User: What are we starting from, and how does the nanobody sit?
The target is DNA-directed RNA polymerase subunit M from Eubacteriales: MMKVFICPECGSITTVSRRKEIYCHKCGGTRMIPSRLTFSQYSEMDEQQRKDYSESWLYIRNKTRN
The starting nanobody is: QVQLVESGGGLVQPGGSLRLSCAASGFTIRNYIMSWVRQAPGEGFEWVSSIFPSGLTFDGDSAKGRFTTSRDDAKNTLYLQMSNLQPEDTGVYYCATDSYSKRNWDFDSWGQGTQVTVSS

Predicted complex (target, then binder):
Amino acid sequence: MMKVFICPECGSITTVSRRKEIYCHKCGGTRMIPSRLTFSQYSEMDEQQRKDYSESWLYIRNKTRN
Amino acid sequence: QVQLVESGGGLVQPGGSLRLSCAASGFTIRNYIMSWVRQAPGEGFEWVSSIFPSGLTFDGDSAKGRFTTSRDDAKNTLYLQMSNLQPEDTGVYYCATDSYSKRNWDFDSWGQGTQVTVSS
């Protein structure tokens, strides 16, 4: 079962098949966390939709932090 | 002139459902980040959800899996469909235009709010 993870620092998205700790290659080691996307949802997105998701996700995360 | 008017609140039983509306005038909601925020008696504001111009929605922890945010561009109206309501959901629900500020919950415009009361 594929899962969709996102880097909370840069918004990079990675898909993985098993639960494990994953680190962002772009950010040099930032631990990635689960996104809100299912693999099916992610797979149906084009490149622009994925970029929009990353930007919106980061905006909301920054809005919700102290 | 920008206005946001919430409606649809009321008294419901635990487990019940309610749909809130937020009628906007003076701007086109499709072009803005729109948010639902609530305040329980004696507490601060809690973010409920946001919808982006793209149509993407994001939910706060308390709303996750139970509430659905949508909009009707033709009616310039934002909606919050709430299901499986619990007493902890009691409060005044506001719609707001979200600013691009990084400060937490610094909204440009707010409505007057609509009361939701969940009681057995």

Model: The model cannot place it reliably, so it has no dependable contacts. All structures and outcomes here are computer predictions, not measurements. Numbering is sequential along each chain, and substitutions are always in the nanobody.

User: What do Phe58Ile in CDR2, with Ser99Gly and Lys102His in CDR3, do?

Model: The calculation disfavors this variant, which also lacks a reliable position.

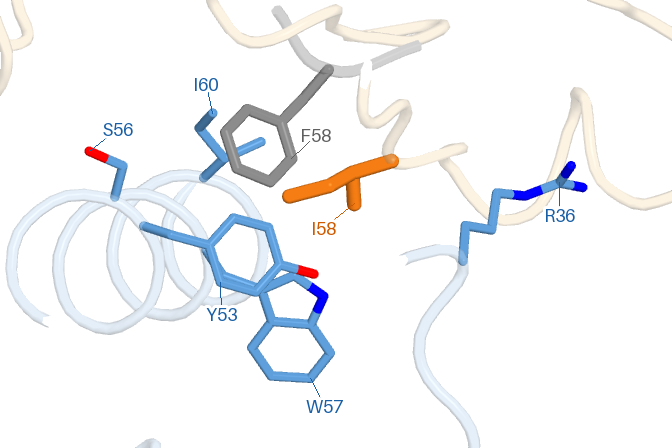
Phe58Ile near target Tyr53, Ser56 and Ile60, with old side chains gray, new ones orange and target residues blue. Each close-up shows one of several predicted models, with close polar atoms joined by dashes; a bond that most other predictions lack is treated as absent in the text.

User: And Ser50Thr and Phe52Arg in CDR2, with Asp106Ala in CDR3?

Model: By the model, this variant is less likely to bind. Its placement stays uncertain.

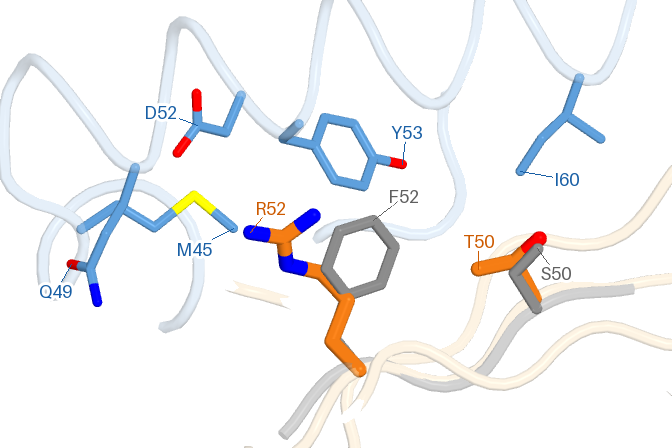
Phe52Arg and Ser50Thr, with target Asp52, Tyr53 and Ile60.

User: Asp106Ile alone?

Model: Removing that charge is predicted to be harmful, with no dependable interface to explain why.

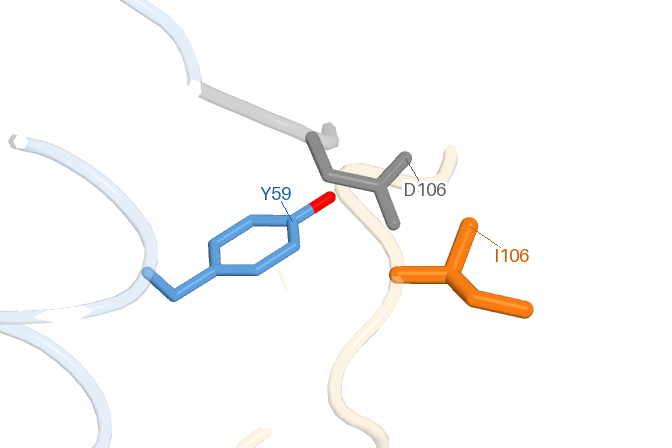
Asp106Ile, with target Tyr59.

User: What about Ser101Asn in CDR3?

Model: It is predicted to weaken binding, and the nanobody remains unsettled.

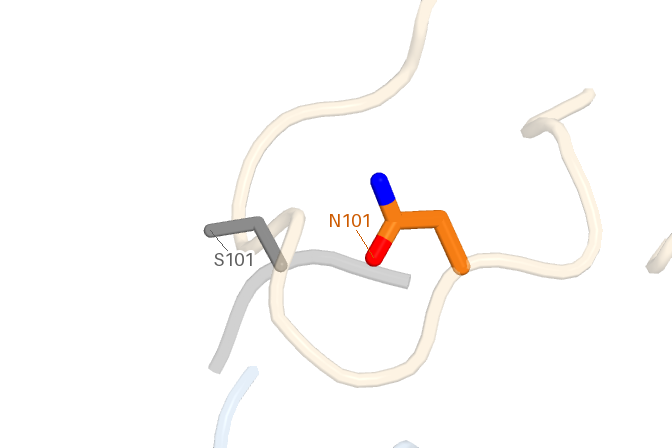
Ser101Asn, with no target residue close enough to draw.

User: Tyr100Leu with Asn104Leu, in the same loop?

Model: The pair is disfavored, again without trustworthy contacts. The start remains the best design so far.

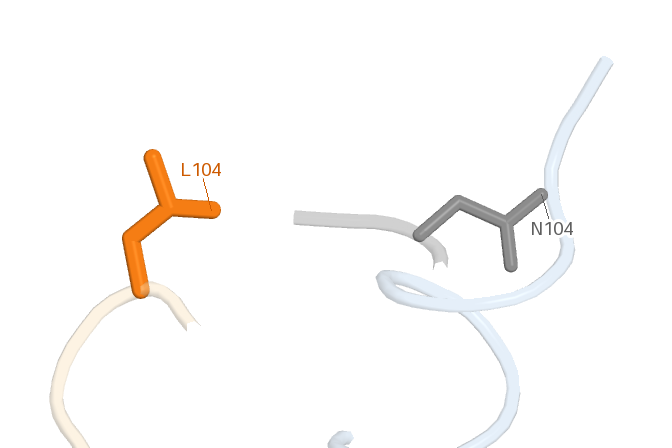
Asn104Leu, with no target residue nearby.

User: How about Phe58Leu, Asn104Pro and Phe107Trp?

Model: This variant is far more likely to bind, by the model, and becomes the best design so far. It settles against a target helix: Leu58 rests on target Tyr53, Ser56 and Ile60, Trp107 lies against target Lys63, and Pro104 grazes target Asn62, Lys63 and Arg65. Proline may stiffen CDR3 into a suitable shape, but no substitution can be credited individually.

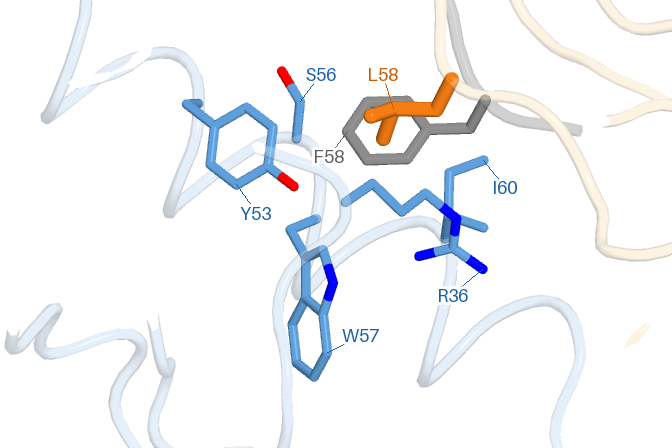
Phe58Leu, with target Tyr53, Ser56 and Ile60.

User: Suppose Leu58Phe and Trp107Phe undo two of those, alongside Leu56Ile in CDR2, where leucine contacts target Tyr53?

Model: Predicted binding weakens. Phe58 adds target Arg36 and Trp57, Ile56 adds target Asp52, and Phe107 keeps target Lys63. However, the nanobody's Trp105 loses its contact with target Thr64 and its hydrogen bond to the target's Arg65 backbone, which may outweigh those gains.

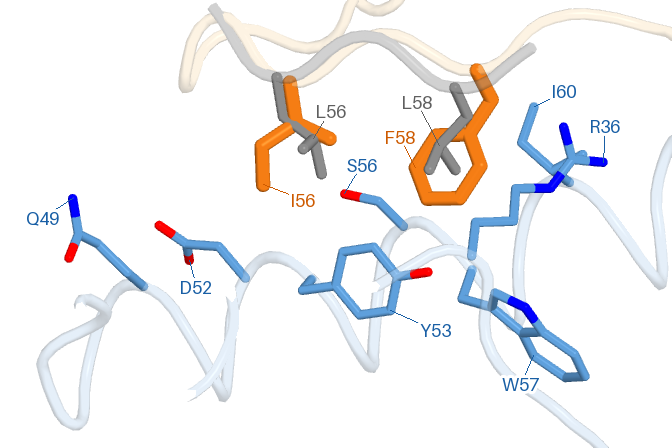
Leu58Phe and Leu56Ile, with target Arg36, Asp52, Tyr53 and Trp57.

User: Back on the best design so far, what of Arg103Gly, Pro104Tyr and Trp107Tyr? All three old residues touch target Lys63, the first two only lightly.

Model: The calculation strongly disfavors them, and the defined binding position is lost. Adding glycine while removing proline could loosen the loop.

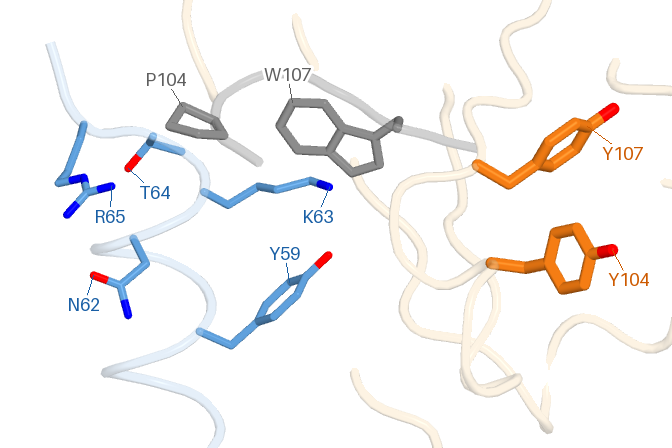
Trp107Tyr and Pro104Tyr, with target Tyr59, Lys63 and Arg65.

User: Asp98Ile, Ser101Tyr and Asp106Tyr? In CDR3, Asp98 hydrogen-bonds to target Tyr59 and forms a salt bridge with target Lys63, which the backbones of Ser101 and Asp106 also hydrogen-bond to.

Model: They are predicted to be very harmful, leaving no reliable placement. Isoleucine cannot form that salt bridge, and two tyrosines may crowd the lysine.

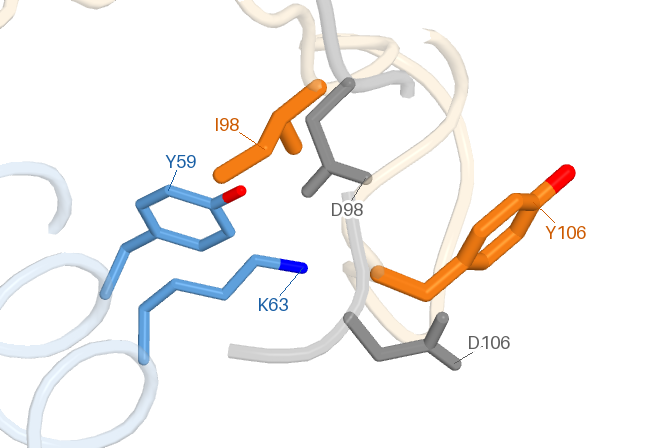
Asp98Ile and Asp106Tyr, with target Tyr59 and Lys63.

User: And Asp98Glu alone, keeping the charge that faces target Lys63?

Model: The variant is much less likely to bind, by the model, and cannot be placed with confidence. One extra methylene probably moves the carboxylate out of register with target Tyr59 and Lys63.

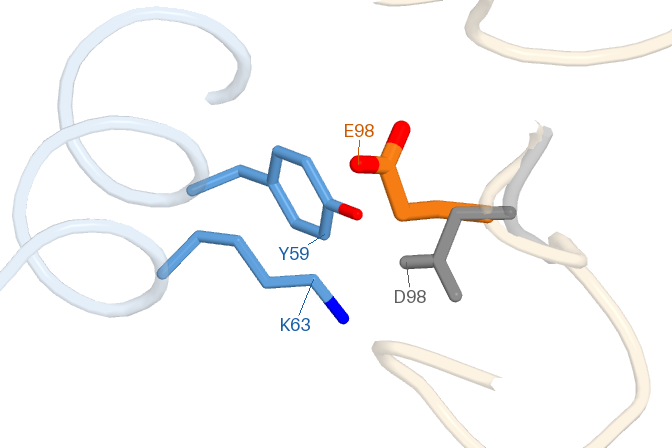
Asp98Glu, with target Tyr59 and Lys63.

User: What about Phe52His? The phenylalanine lies against target Ser56, Tyr59 and Ile60.

Model: Predicted binding weakens sharply, and the arrangement becomes uncertain. A polar imidazole seems poorly suited to this largely hydrophobic patch.

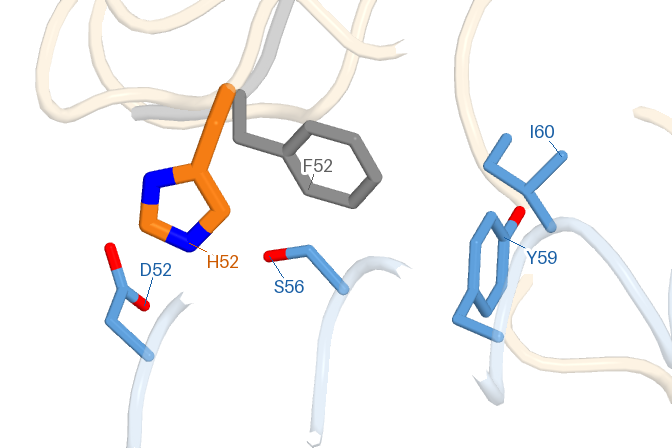
Phe52His, with target Ser56, Tyr59 and Ile60.

User: Ser50Thr by itself, where serine just brushes target Ile60?

Model: It is predicted to be harmless but brings no gain, so serine stays. Threonine meets target Ile60 more fully, suggesting room for a methyl group.

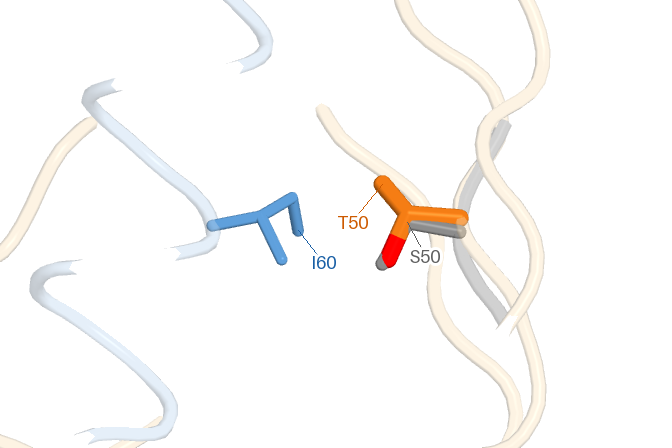
Ser50Thr, with target Ile60.

User: What does Ser101Asn do in this background, where the serine's backbone hydrogen-bonds to target Lys63?

Model: Here it is predicted to strengthen binding, and it joins the best design so far. Asparagine keeps the backbone bond and adds a side-chain hydrogen bond to target Lys63. The same substitution was disfavored earlier, perhaps because the loop was not yet positioned around that lysine.

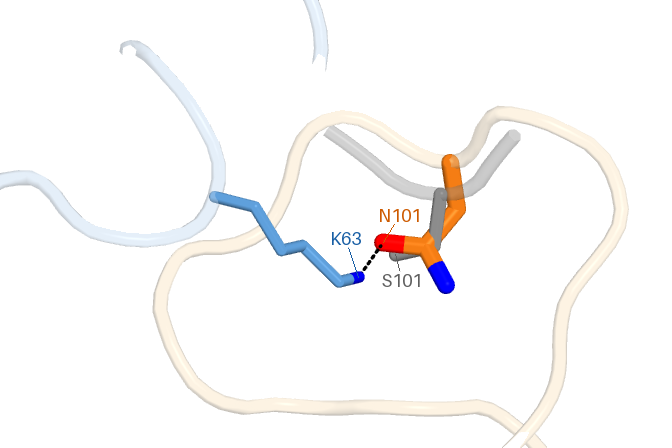
Ser101Asn, with target Lys63.

User: Ser50Gly, Phe52Leu and Leu56Val? The old residues touch target Ile60, the Ser56–Tyr59–Ile60 patch and Tyr53, respectively.

Model: This variant is heavily disfavored. Gly50 has no lasting contact, Leu52 meets only target Asp52 and Ser56, and Val56 moves to target Met45. The nanobody's Ile33 gains target Ser56 and its Asp61 pairs with target Arg36, but its Trp47 loses that arginine. Shrinking three side chains together probably lets CDR2 slip along the helix.

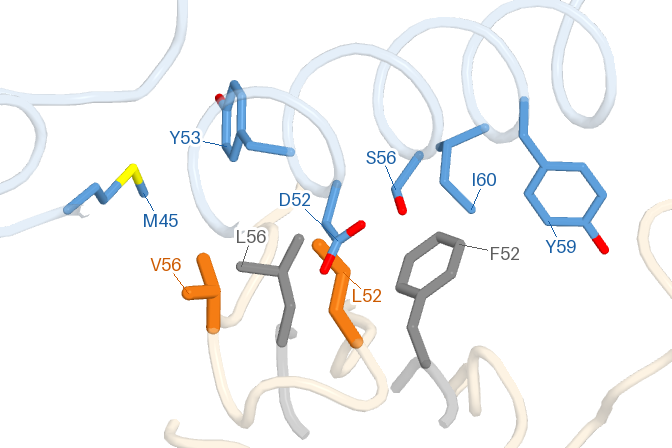
Phe52Leu and Leu56Val, with target Met45, Asp52, Tyr53 and Ser56.

User: Lys102Glu, where the lysine skims target Asn62?

Model: Predicted binding hardly changes, and it is not kept. Glu102 hydrogen-bonds to target Asn62 through its backbone, while the nanobody's Asp98 loses its packing against target Tyr59. Charge here seems to matter little.

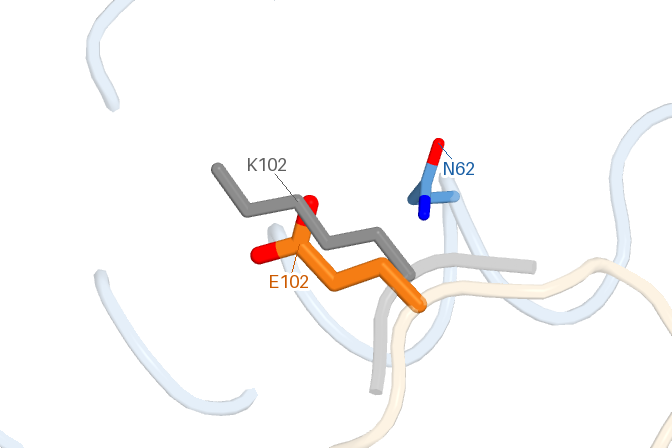
Lys102Glu, with target Asn62.

User: And Phe52Ile with Ser54Leu? Phe52 covers its usual patch, and Ser54 hydrogen-bonds to target Asp52.

Model: The calculation is indifferent, so neither is carried forward. Ile52 contacts target Tyr53 and Ser56, and Leu54 reaches target Gln49. The nanobody's Leu58 loses target Ser56, but its Ile33 gains that serine and, along with its Ser50, settles against target Ile60. This repacking may compensate for the missing ring.

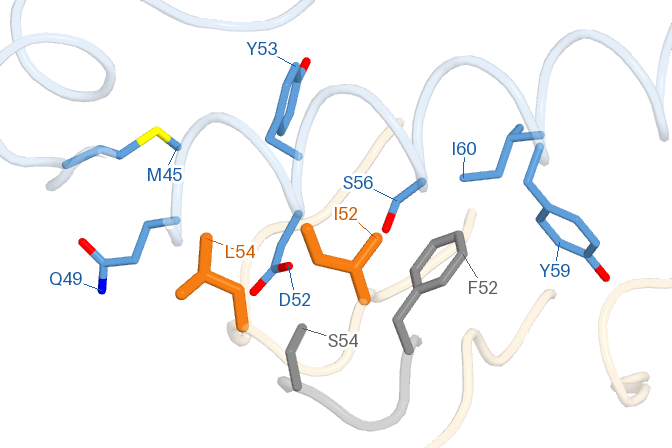
Phe52Ile and Ser54Leu, with target Gln49, Tyr53, Ser56 and Ile60.

User: Ser99Arg with Lys102Ser? Ser99 has no persistent contact, and Lys102 only skims target Asn62.

Model: The pair is predicted to be helpful, giving a new best design so far. Arg99 has no lasting contact either, and Ser102 just grazes target Asn62 and Lys63, so contacts do not explain the gain.

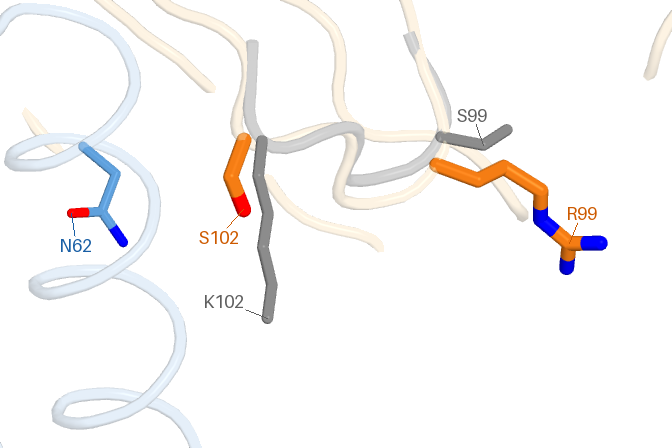
Lys102Ser and Ser99Arg, with target Asn62.

User: What if Ser102Lys reverses that lightly touching serine?

Model: The prediction is about the same, so serine stays. Lys102 rests against target Asn62. Since the reversal costs nothing evident, Arg99 probably supplied the earlier gain, perhaps by influencing loop shape.

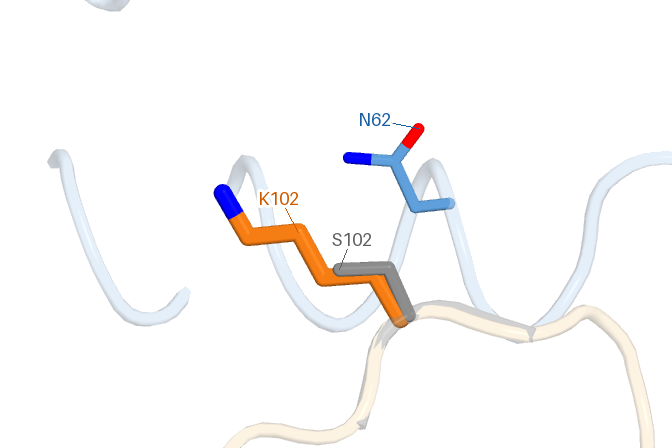
Ser102Lys, with target Asn62.

User: Which design comes out best overall?

Model: The one carrying Phe58Leu, Ser99Arg, Ser101Asn, Lys102Ser, Asn104Pro and Phe107Trp. By the model it is far more likely to bind than the start, although its interface is only moderately certain.
Its sequence is: QVQLVESGGGLVQPGGSLRLSCAASGFTIRNYIMSWVRQAPGEGFEWVSSIFPSGLTLDGDSAKGRFTTSRDDAKNTLYLQMSNLQPEDTGVYYCATDRYNSRPWDWDSWGQGTQVTVSS

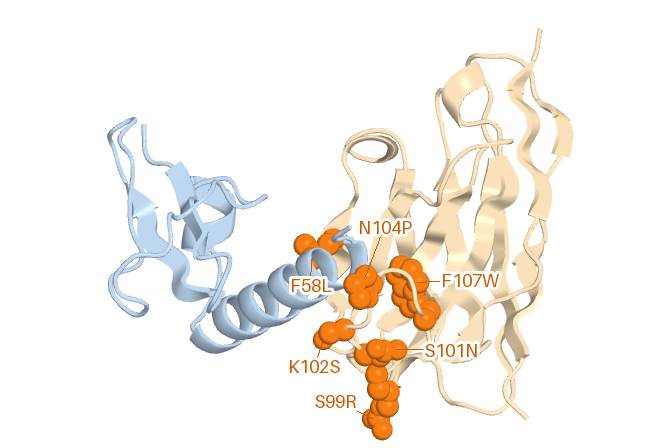
The whole complex, with the target pale blue, the nanobody pale orange and the changed side chains as orange spheres.

User: So what does this target want from a binder?

Model: The predictions favor two neighboring grips on one helix. The first is hydrophobic: nanobody Phe52, Leu56 and Leu58, with framework Trp47, cover target Tyr53, Ser56, Tyr59 and Ile60. Isoleucine can serve at nanobody position 52, at least alongside Leu54, but histidine there is disfavored, as is shrinking several CDR2 side chains together.

The second centers on target Lys63. Nanobody Asp98 supplies a salt bridge to it and a hydrogen bond to target Tyr59, and even glutamate is a poor replacement. The backbones of nanobody residues 101, 103, 105 and 106 also hydrogen-bond to that lysine, while nanobody Trp107 lies against it and Trp105 extends to target Thr64 and Arg65. Asparagine is favored at nanobody position 101, though its side-chain bond is not seen in the final model.

The calculation supports keeping nanobody Leu58, Pro104 and Trp107 as a set, and probably Arg99, while position 102 is forgiving. It argues against changes likely to loosen or crowd CDR3 around target Lys63.